Q: The target is an Hpt domain-containing protein from Brevundimonas, possibly just one domain of it: MSGIPEALRARFVERCRADLETLEGRPDQGVLHRLAHGLSGAGGTFGHPEISGAAGRIDDVLADGGEPEPGDLDALADALRAVIRSAG

The starting binder is a nanobody: QVQLQESGGGLVQAGGSLRLSCAASGNILRYLNVGWYRQAPGKEREFVASITAGGGTNYADSVKGRFTISRDNAKNTVYLQMNSLKPEDTAVYYCAVGVTFYADDEDDIDYWGQGTQVTVSS

The predicted pose of the binder on its target:
Amino acid sequence: MSGIPEALRARFVERCRADLETLEGRPDQGVLHRLAHGLSGAGGTFGHPEISGAAGRIDDVLADGGEPEPGDLDALADALRAVIRSAG
Amino acid sequence: QVQLQESGGGLVQAGGSLRLSCAASGNILRYLNVGWYRQAPGKEREFVASITAGGGTNYADSVKGRFTISRDNAKNTVYLQMNSLKPEDTAVYYCAVGVTFYADDEDDIDYWGQGTQVTVSS
Repeated sequence: MSGIPEALRARFVERCRADLETLEGRPDQGVLHRLAHGLSGAGGTFGHPEISGAAGRIDDVLADGGEPEPGDLDALADALRAVIRSAG
Repeated sequence: QVQLQESGGGLVQAGGSLRLSCAASGNILRYLNVGWYRQAPGKEREFVASITAGGGTNYADSVKGRFTISRDNAKNTVYLQMNSLKPEDTAVYYCAVGVTFYADDEDDIDYWGQGTQVTVSS
């Protein structure tokens, strides 16, 4: 089930893979903020509420100048892994 | 594969207006964040404006109040309305898209158009 062209979905999966690698590399706060903001929007667009939920919480905390919860970082990584596994 | 096509460029006198259009193959722009960039001869490419799939907009300071980005998902098209044009707006203008593209981060661009020339004469 998808109204989204396969080419765009494939590109989204590639971005998820790249972002997971970035996230696992313990990025600085600026890089993390950009990553979280992009995924928060794209997760909703591509029908992955687990990604948009965790990324959105991270984005919100960083926008307020705070430190993201470790549980939200783990949730985002787990959601990215799930998308990558189901594509592969 | 996504193909982007810009149109609407040309020669215009200072103070004039142009509207650029960006269309994509496959009726896909409603899923994408879209940006406009420009590059003048001898300069680095610079951000002009962006619009998210949800309609949020962002503008470079140099164009605020003069340029308006908009989208028409029914026509699968994004527009850049350029008013009060100045000679320093002379550049090749590129449409750019990304699935996770945010604000002005060029590294998140997935696809670029070929560009359309805008020339503003004094």

Where do they meet?

A: On a mostly helical surface. All structures and binding effects here are computed predictions, not measurements. Numbering is sequential along each chain, with no antibody scheme.

The binder's CDR1 residues Ile28, Tyr31 and Leu32 gather around target Leu8. In CDR3, Val99 and Thr100 lie against a patch that includes target Phe12, Gly38 and Phe46, while Asp105, Asp108 and Asp110 form salt bridges with target arginines.

Q: Binder Thr100 rests against target Arg15 and Gly38. Is the T100W mutant a tighter or a looser binder than the starting design?

A: Much looser, by prediction. It has no reliable pose, so its contacts are unknown, but an indole is probably too large for this spot.

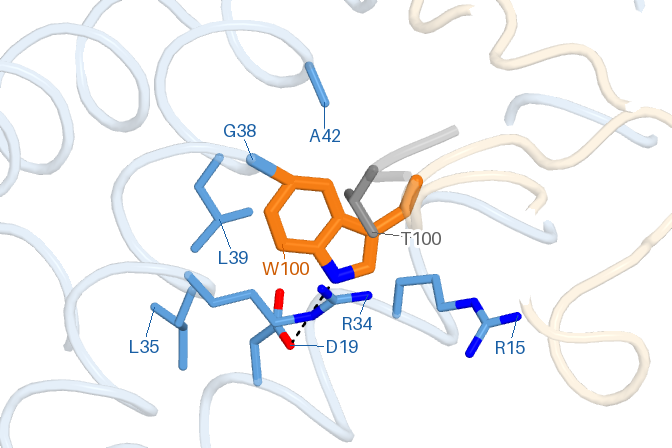
T100W near target Arg15 and Gly38, with the old side chain gray, the new one orange and target residues blue. Dashes in these pictures mark polar contacts in a single prediction; the text counts only contacts that most of the models share.

Q: Binder Ile28 touches target Pro5 and Leu8, and Val99 touches target Arg11, Phe12, Arg15 and Phe46. Is a mutant combining I28L, V99L and T100L worth pursuing?

A: No, it is predicted to bind far worse and cannot be placed with confidence. Each substitution removes a beta-branched side chain, which may spoil the fit, but none can be blamed individually.

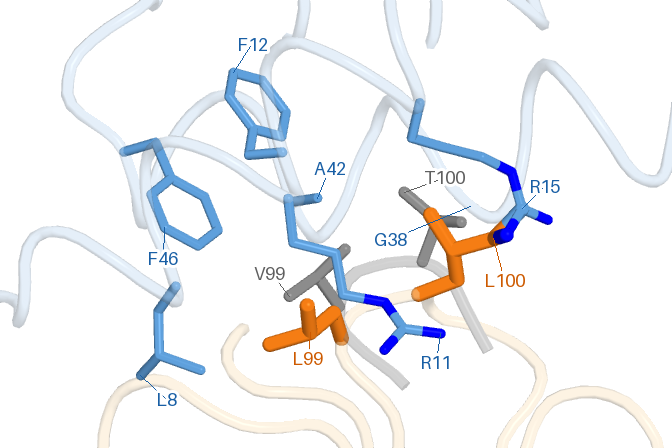
V99L and T100L among target Arg11, Phe12, Arg15 and Phe46.

Q: Binder Asp110 lies against target Arg11 and forms salt bridges with it and Arg15. Good or bad for binding: D110E?

A: Bad, in the model, and the pose becomes uncertain. Glutamate keeps the charge but adds a methylene, which suggests that the carboxylate's exact placement matters.

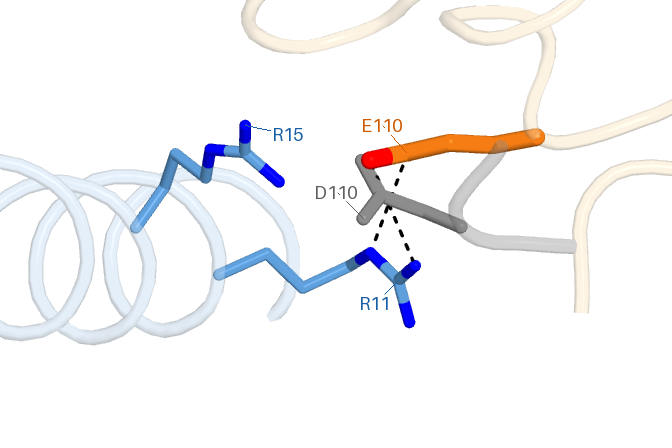
D110E beside target Arg11 and Arg15.

Q: Binder Tyr102 touches target Arg34 and His37, Asp105 pairs with that arginine, and Val99 sits by target Phe12 and Phe46. Do V99Q, Y102Q and D105S together undermine what the starting design does well?

A: Yes, predicted binding falls sharply, and no clear pose emerges. Losing hydrophobic packing and a salt bridge could both contribute, though their effects cannot be separated.

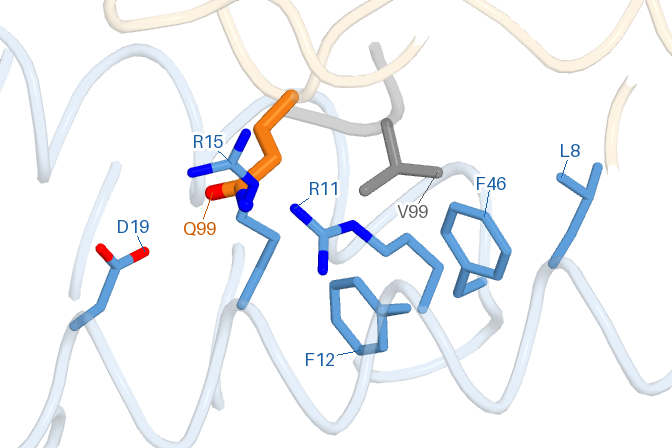
V99Q laid onto the earlier design's pose, near target Phe12, Arg15 and Phe46.

Q: Back at binder Asp110, the partner of target Arg11 and Arg15, does D110Y make a tighter or a looser binder?

A: A far looser one is expected, with no dependable pose. A bulky, neutral ring presumably cannot stand in for a compact charge between arginines.

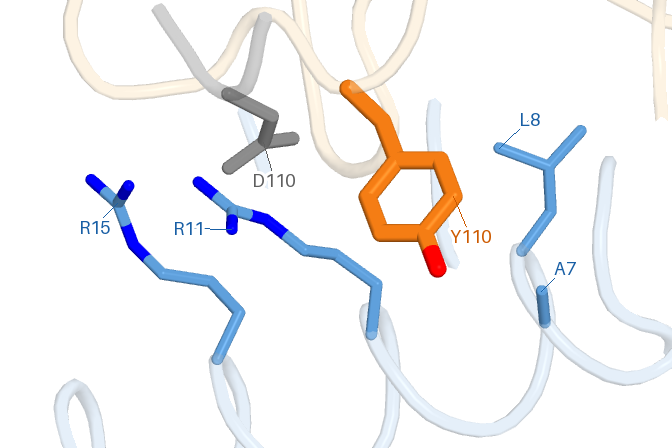
D110Y with target Leu8, Arg11 and Arg15.

Q: Binder Leu32 leans on target Leu8. Is L32R worth pursuing?

A: No, modelled binding is much worse, and the binder's placement is unresolved. Arginine would bring charge to a hydrophobic contact and might also be repelled by target Arg11.

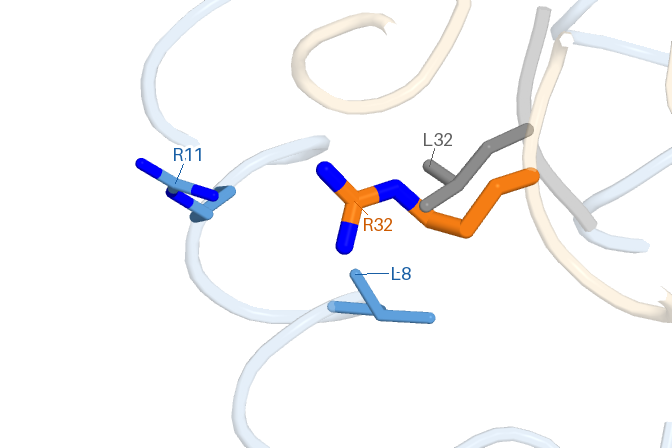
L32R next to target Leu8 and Arg11.

Q: Binder Ala53, in CDR2, makes no lasting contact with the target. Good or bad for binding: A53R?

A: Good, by prediction, so this mutant becomes the incumbent, the best design so far and the base for further substitutions. Arg53 hydrogen-bonds to the backbone of target Gly41 and to Thr45, and lies against Ala42 and Thr45. Binder Tyr31 also picks up target Gly3. The long side chain seems to reach a surface that alanine cannot.

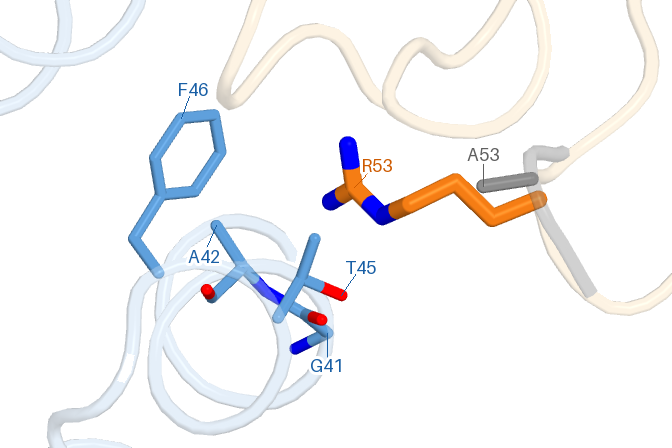
A53R with target Gly41, Ala42 and Thr45.

Q: In the incumbent, Val99 touches target Arg11, Arg15 and Phe46. Does V99L undermine that design?

A: Yes, computed binding is weaker. Leu99 gains target Leu8 and Phe12 but gives up Arg15. Elsewhere in the binder, Arg53 loses its hydrogen bond to target Thr45, Tyr31 leaves Gly3, and Thr100 leaves Arg15. The larger side chain may nudge its neighbours out of position.

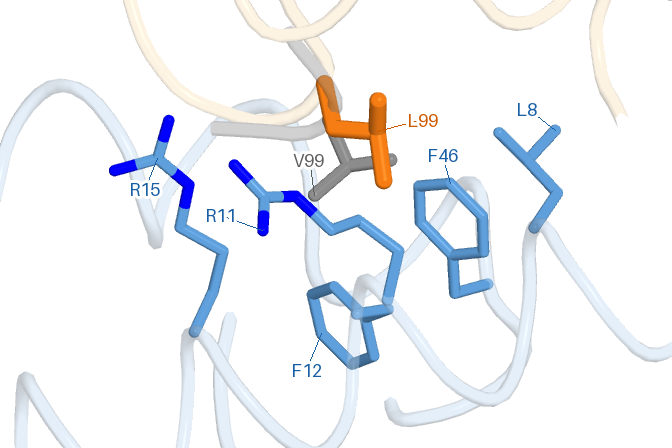
V99L among target Leu8, Arg11, Phe12 and Phe46.

Q: Binder Thr100 still meets target Arg15 and Gly38. Relative to the incumbent, is T100Y tighter or looser?

A: Far looser in the prediction, without a trustworthy pose. As with tryptophan, the likely trouble is a large ring in a small space.

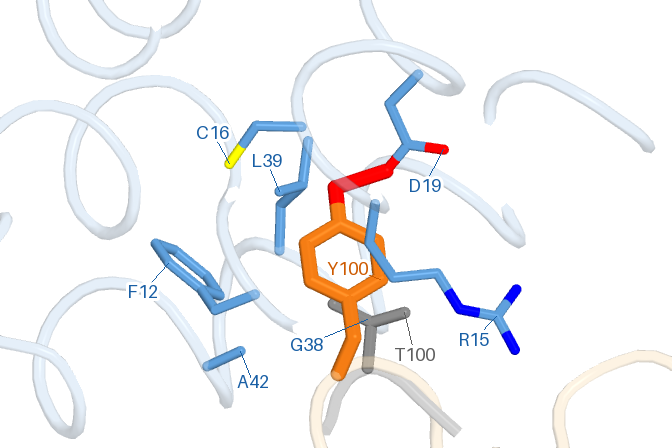
T100Y near target Phe12, Arg15, Asp19 and Gly38.

Q: D110A replaces the binder aspartate that bridges target Arg11 and Arg15. Is that mutant worth pursuing?

A: No, it is expected to bind much worse, and its pose is undetermined. Alanine adds no bulk, so the missing salt bridges are the simplest explanation.

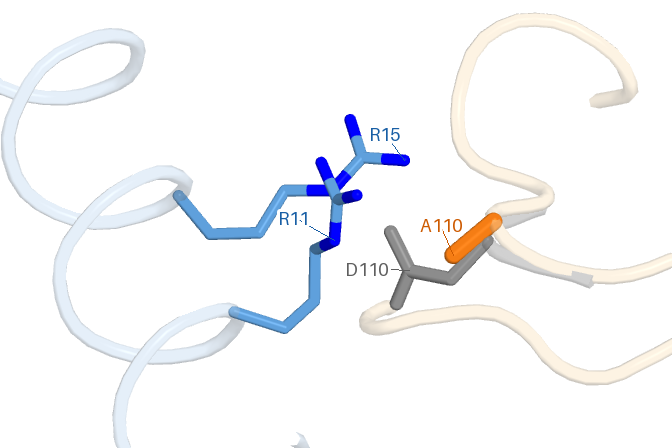
D110A laid onto the earlier design's pose, beside target Arg11 and Arg15.

Q: Binder Asp108 has a salt bridge and a backbone hydrogen bond to target Arg15. Good or bad for binding: D108Y?

A: Good, according to the model, and it joins A53R in the incumbent. Tyr108 keeps the backbone bond, lies along target Arg15 and hydrogen-bonds to Asp19. These gains apparently outweigh losing the salt bridge, along with binder Arg53's hydrogen bond to target Thr45 and binder Thr100's contact with Arg15.

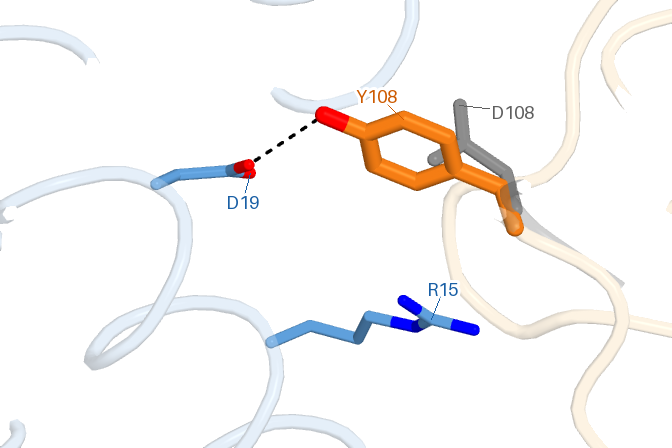
D108Y with target Arg15 and Asp19.

Q: Binder Thr100 now touches target Phe12 and Gly38, Phe101 has no consistent partner, and Asp110 holds its arginines. Do T100Y, F101D and D110A together undermine the incumbent?

A: Yes, severely, by prediction, leaving no credible pose. T100Y and D110A each do badly alone, so this says little about F101D.

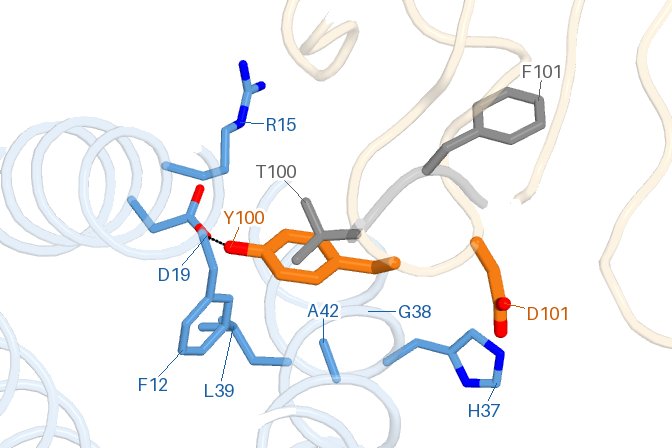
T100Y and F101D near target Phe12, Arg15, His37 and Gly38.

Q: Binder Tyr102 touches target His37, Ile109 makes a backbone hydrogen bond to target Arg15, and Tyr111 only grazes target Ala7, Leu8 and Arg11. With Y102E, I109M and Y111W, is binding tighter or looser?

A: Tighter, as modelled, and all three pass into the incumbent. Glu102 both touches and hydrogen-bonds to target His37, Trp111 settles against Leu8 and Arg11, and Met109 hardly reaches Arg15.

The rest of the loop adjusts. Binder Thr100 trades target Gly38 for Arg15 and Ala42, and Phe101 meets target Arg34. Target Arg15 loses its backbone bond from binder Asp107 and its packing with Tyr108. The new hydrogen bond and the broader ring are plausible contributors, but this mutant isolates neither.

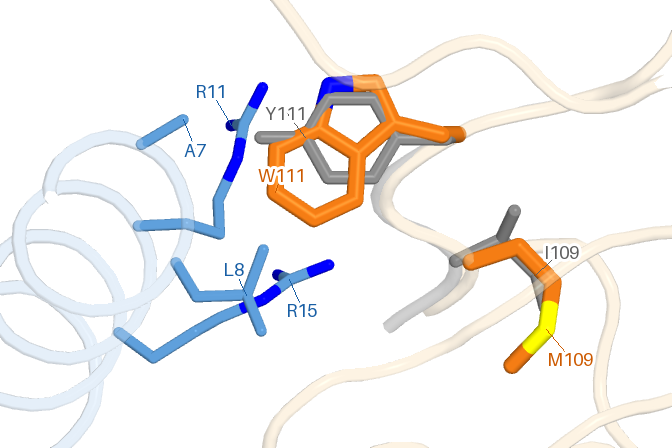
Y111W and I109M with target Leu8, Arg11 and Arg15.

Q: With binder Glu102 on target His37, Asp110 on Arg11 and Arg15, and Trp111 on Leu8 and Arg11, is combining E102Y, D110A and W111Y worth pursuing?

A: No, predicted binding is far worse, with no settled pose. Removing Asp110 could be enough to explain that, so the two reversions cannot be judged here.

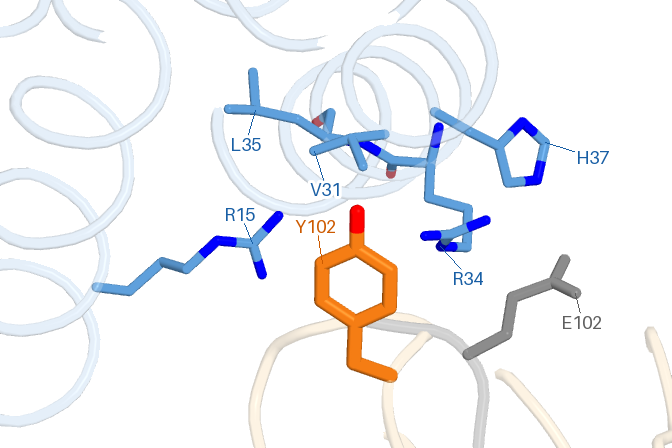
E102Y near target Arg34, Leu35 and His37.

Q: Binder Val99 now contacts target Arg11, Phe12 and Phe46. Good or bad in this setting: V99L?

A: Bad, by a large predicted margin. Leu99 touches target Leu8 in place of Phe12, and binder Thr100 regains target Gly38. Those modest shifts do not explain the size of the drop, but valine's shape seems to fit better in both backgrounds.

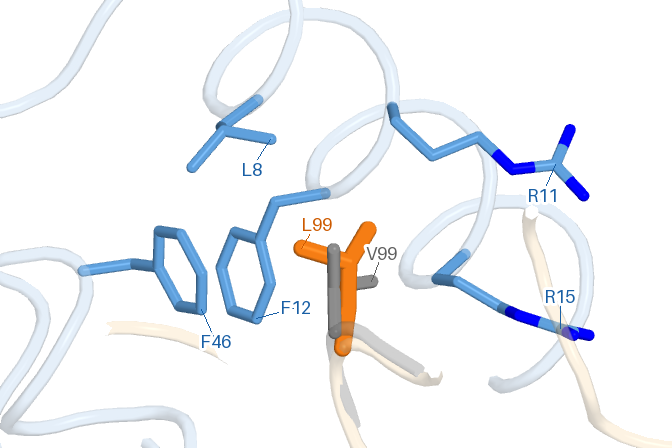
V99L surrounded by target Leu8, Arg11, Phe12 and Phe46.

Q: Binder Glu102 hydrogen-bonds to target His37. Does E102Y on its own undermine the incumbent?

A: Yes, it is computed to bind worse. Tyr102 touches target Arg34 and His37 without that hydrogen bond. Target Arg34 also loses its contact with binder Phe101 and its salt bridge with Asp104. Binder Thr100 shifts from target Ala42 to Gly38, and Asp107 recovers its backbone bond to target Arg15. Glutamate thus appears to help in its own right, perhaps by bonding to the histidine and positioning the loop near Arg34.

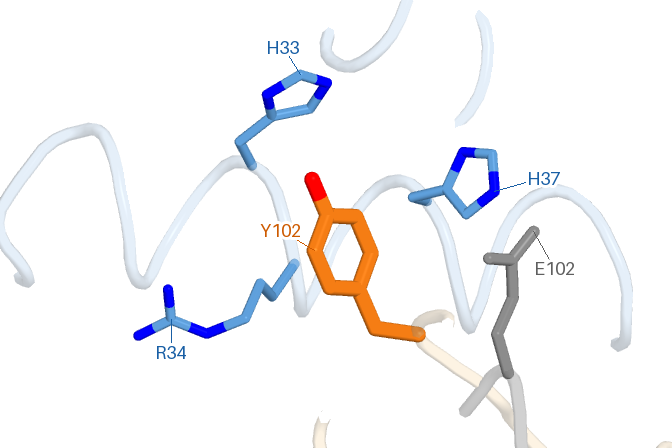
E102Y beside target His33, Arg34 and His37.

Q: The incumbent's Thr100 sits against target Phe12, Arg15 and Ala42. Is T100Y tighter or looser here?

A: Much looser, the model predicts. Tyr100 touches target Phe12, Arg15, Asp19, Gly38 and Leu39 and hydrogen-bonds to Asp19, while binder Phe101 gains target Gly38. However, binder Arg53 comes off target Ala42, Glu102 stops packing against His37, and Asp104 loses its salt bridge to Arg34. Making room for the ring seems to cost more elsewhere than it earns locally.

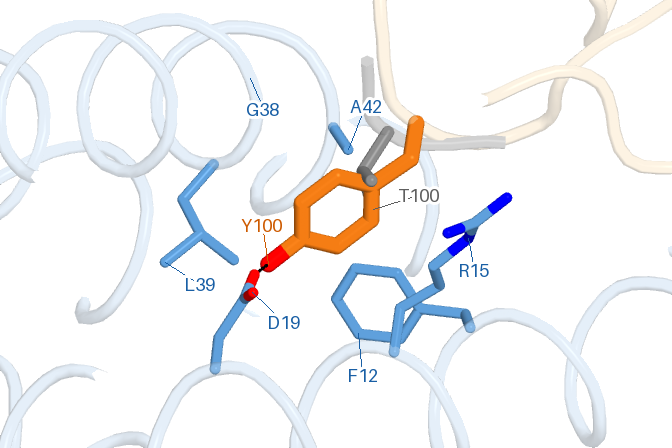
T100Y among target Phe12, Arg15, Asp19, Gly38 and Leu39.

Q: Which design comes out best overall?

A: The one carrying A53R, Y102E, D108Y, I109M and Y111W. It has a confidently modelled interface and is predicted to bind far better than the start: QVQLQESGGGLVQAGGSLRLSCAASGNILRYLNVGWYRQAPGKEREFVASITRGGGTNYADSVKGRFTISRDNAKNTVYLQMNSLKPEDTAVYYCAVGVTFEADDEDYMDWWGQGTQVTVSS

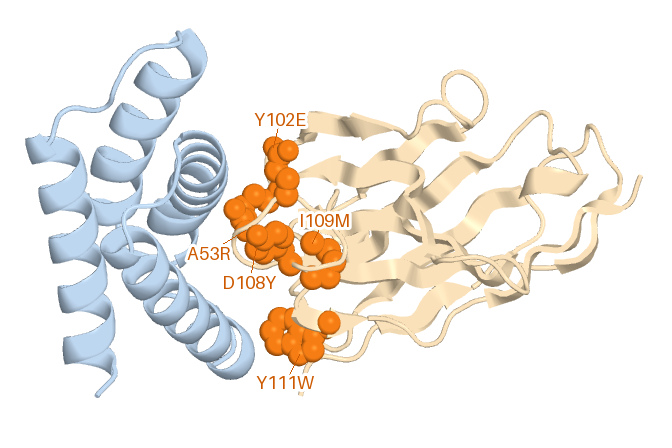
The whole final complex, with the target pale blue, the binder pale orange and side chains that differ from the start as orange spheres.

Q: What does this target want from a binder?

A: The predictions favor a compact CDR3 core: valine at 99 against target Phe12 and Phe46, threonine at 100, and aspartate at 110 between target Arg11 and Arg15. They also favor hydrophobic cover for target Leu8, supplied by binder Ile28, Tyr31 and Leu32. Trp111 joins that cover, though neither its contribution nor that of Met109 is isolated.

Around the core, they favor arginine at 53 reaching the backbone of target Gly41, tyrosine at 108 by target Arg15, and glutamate at 102 bonding to target His37, with binder Asp104 and Asp105 pairing with target Arg34. They argue against large rings at 100, leucine at 99, arginine at 32 and replacing Asp110, even with glutamate.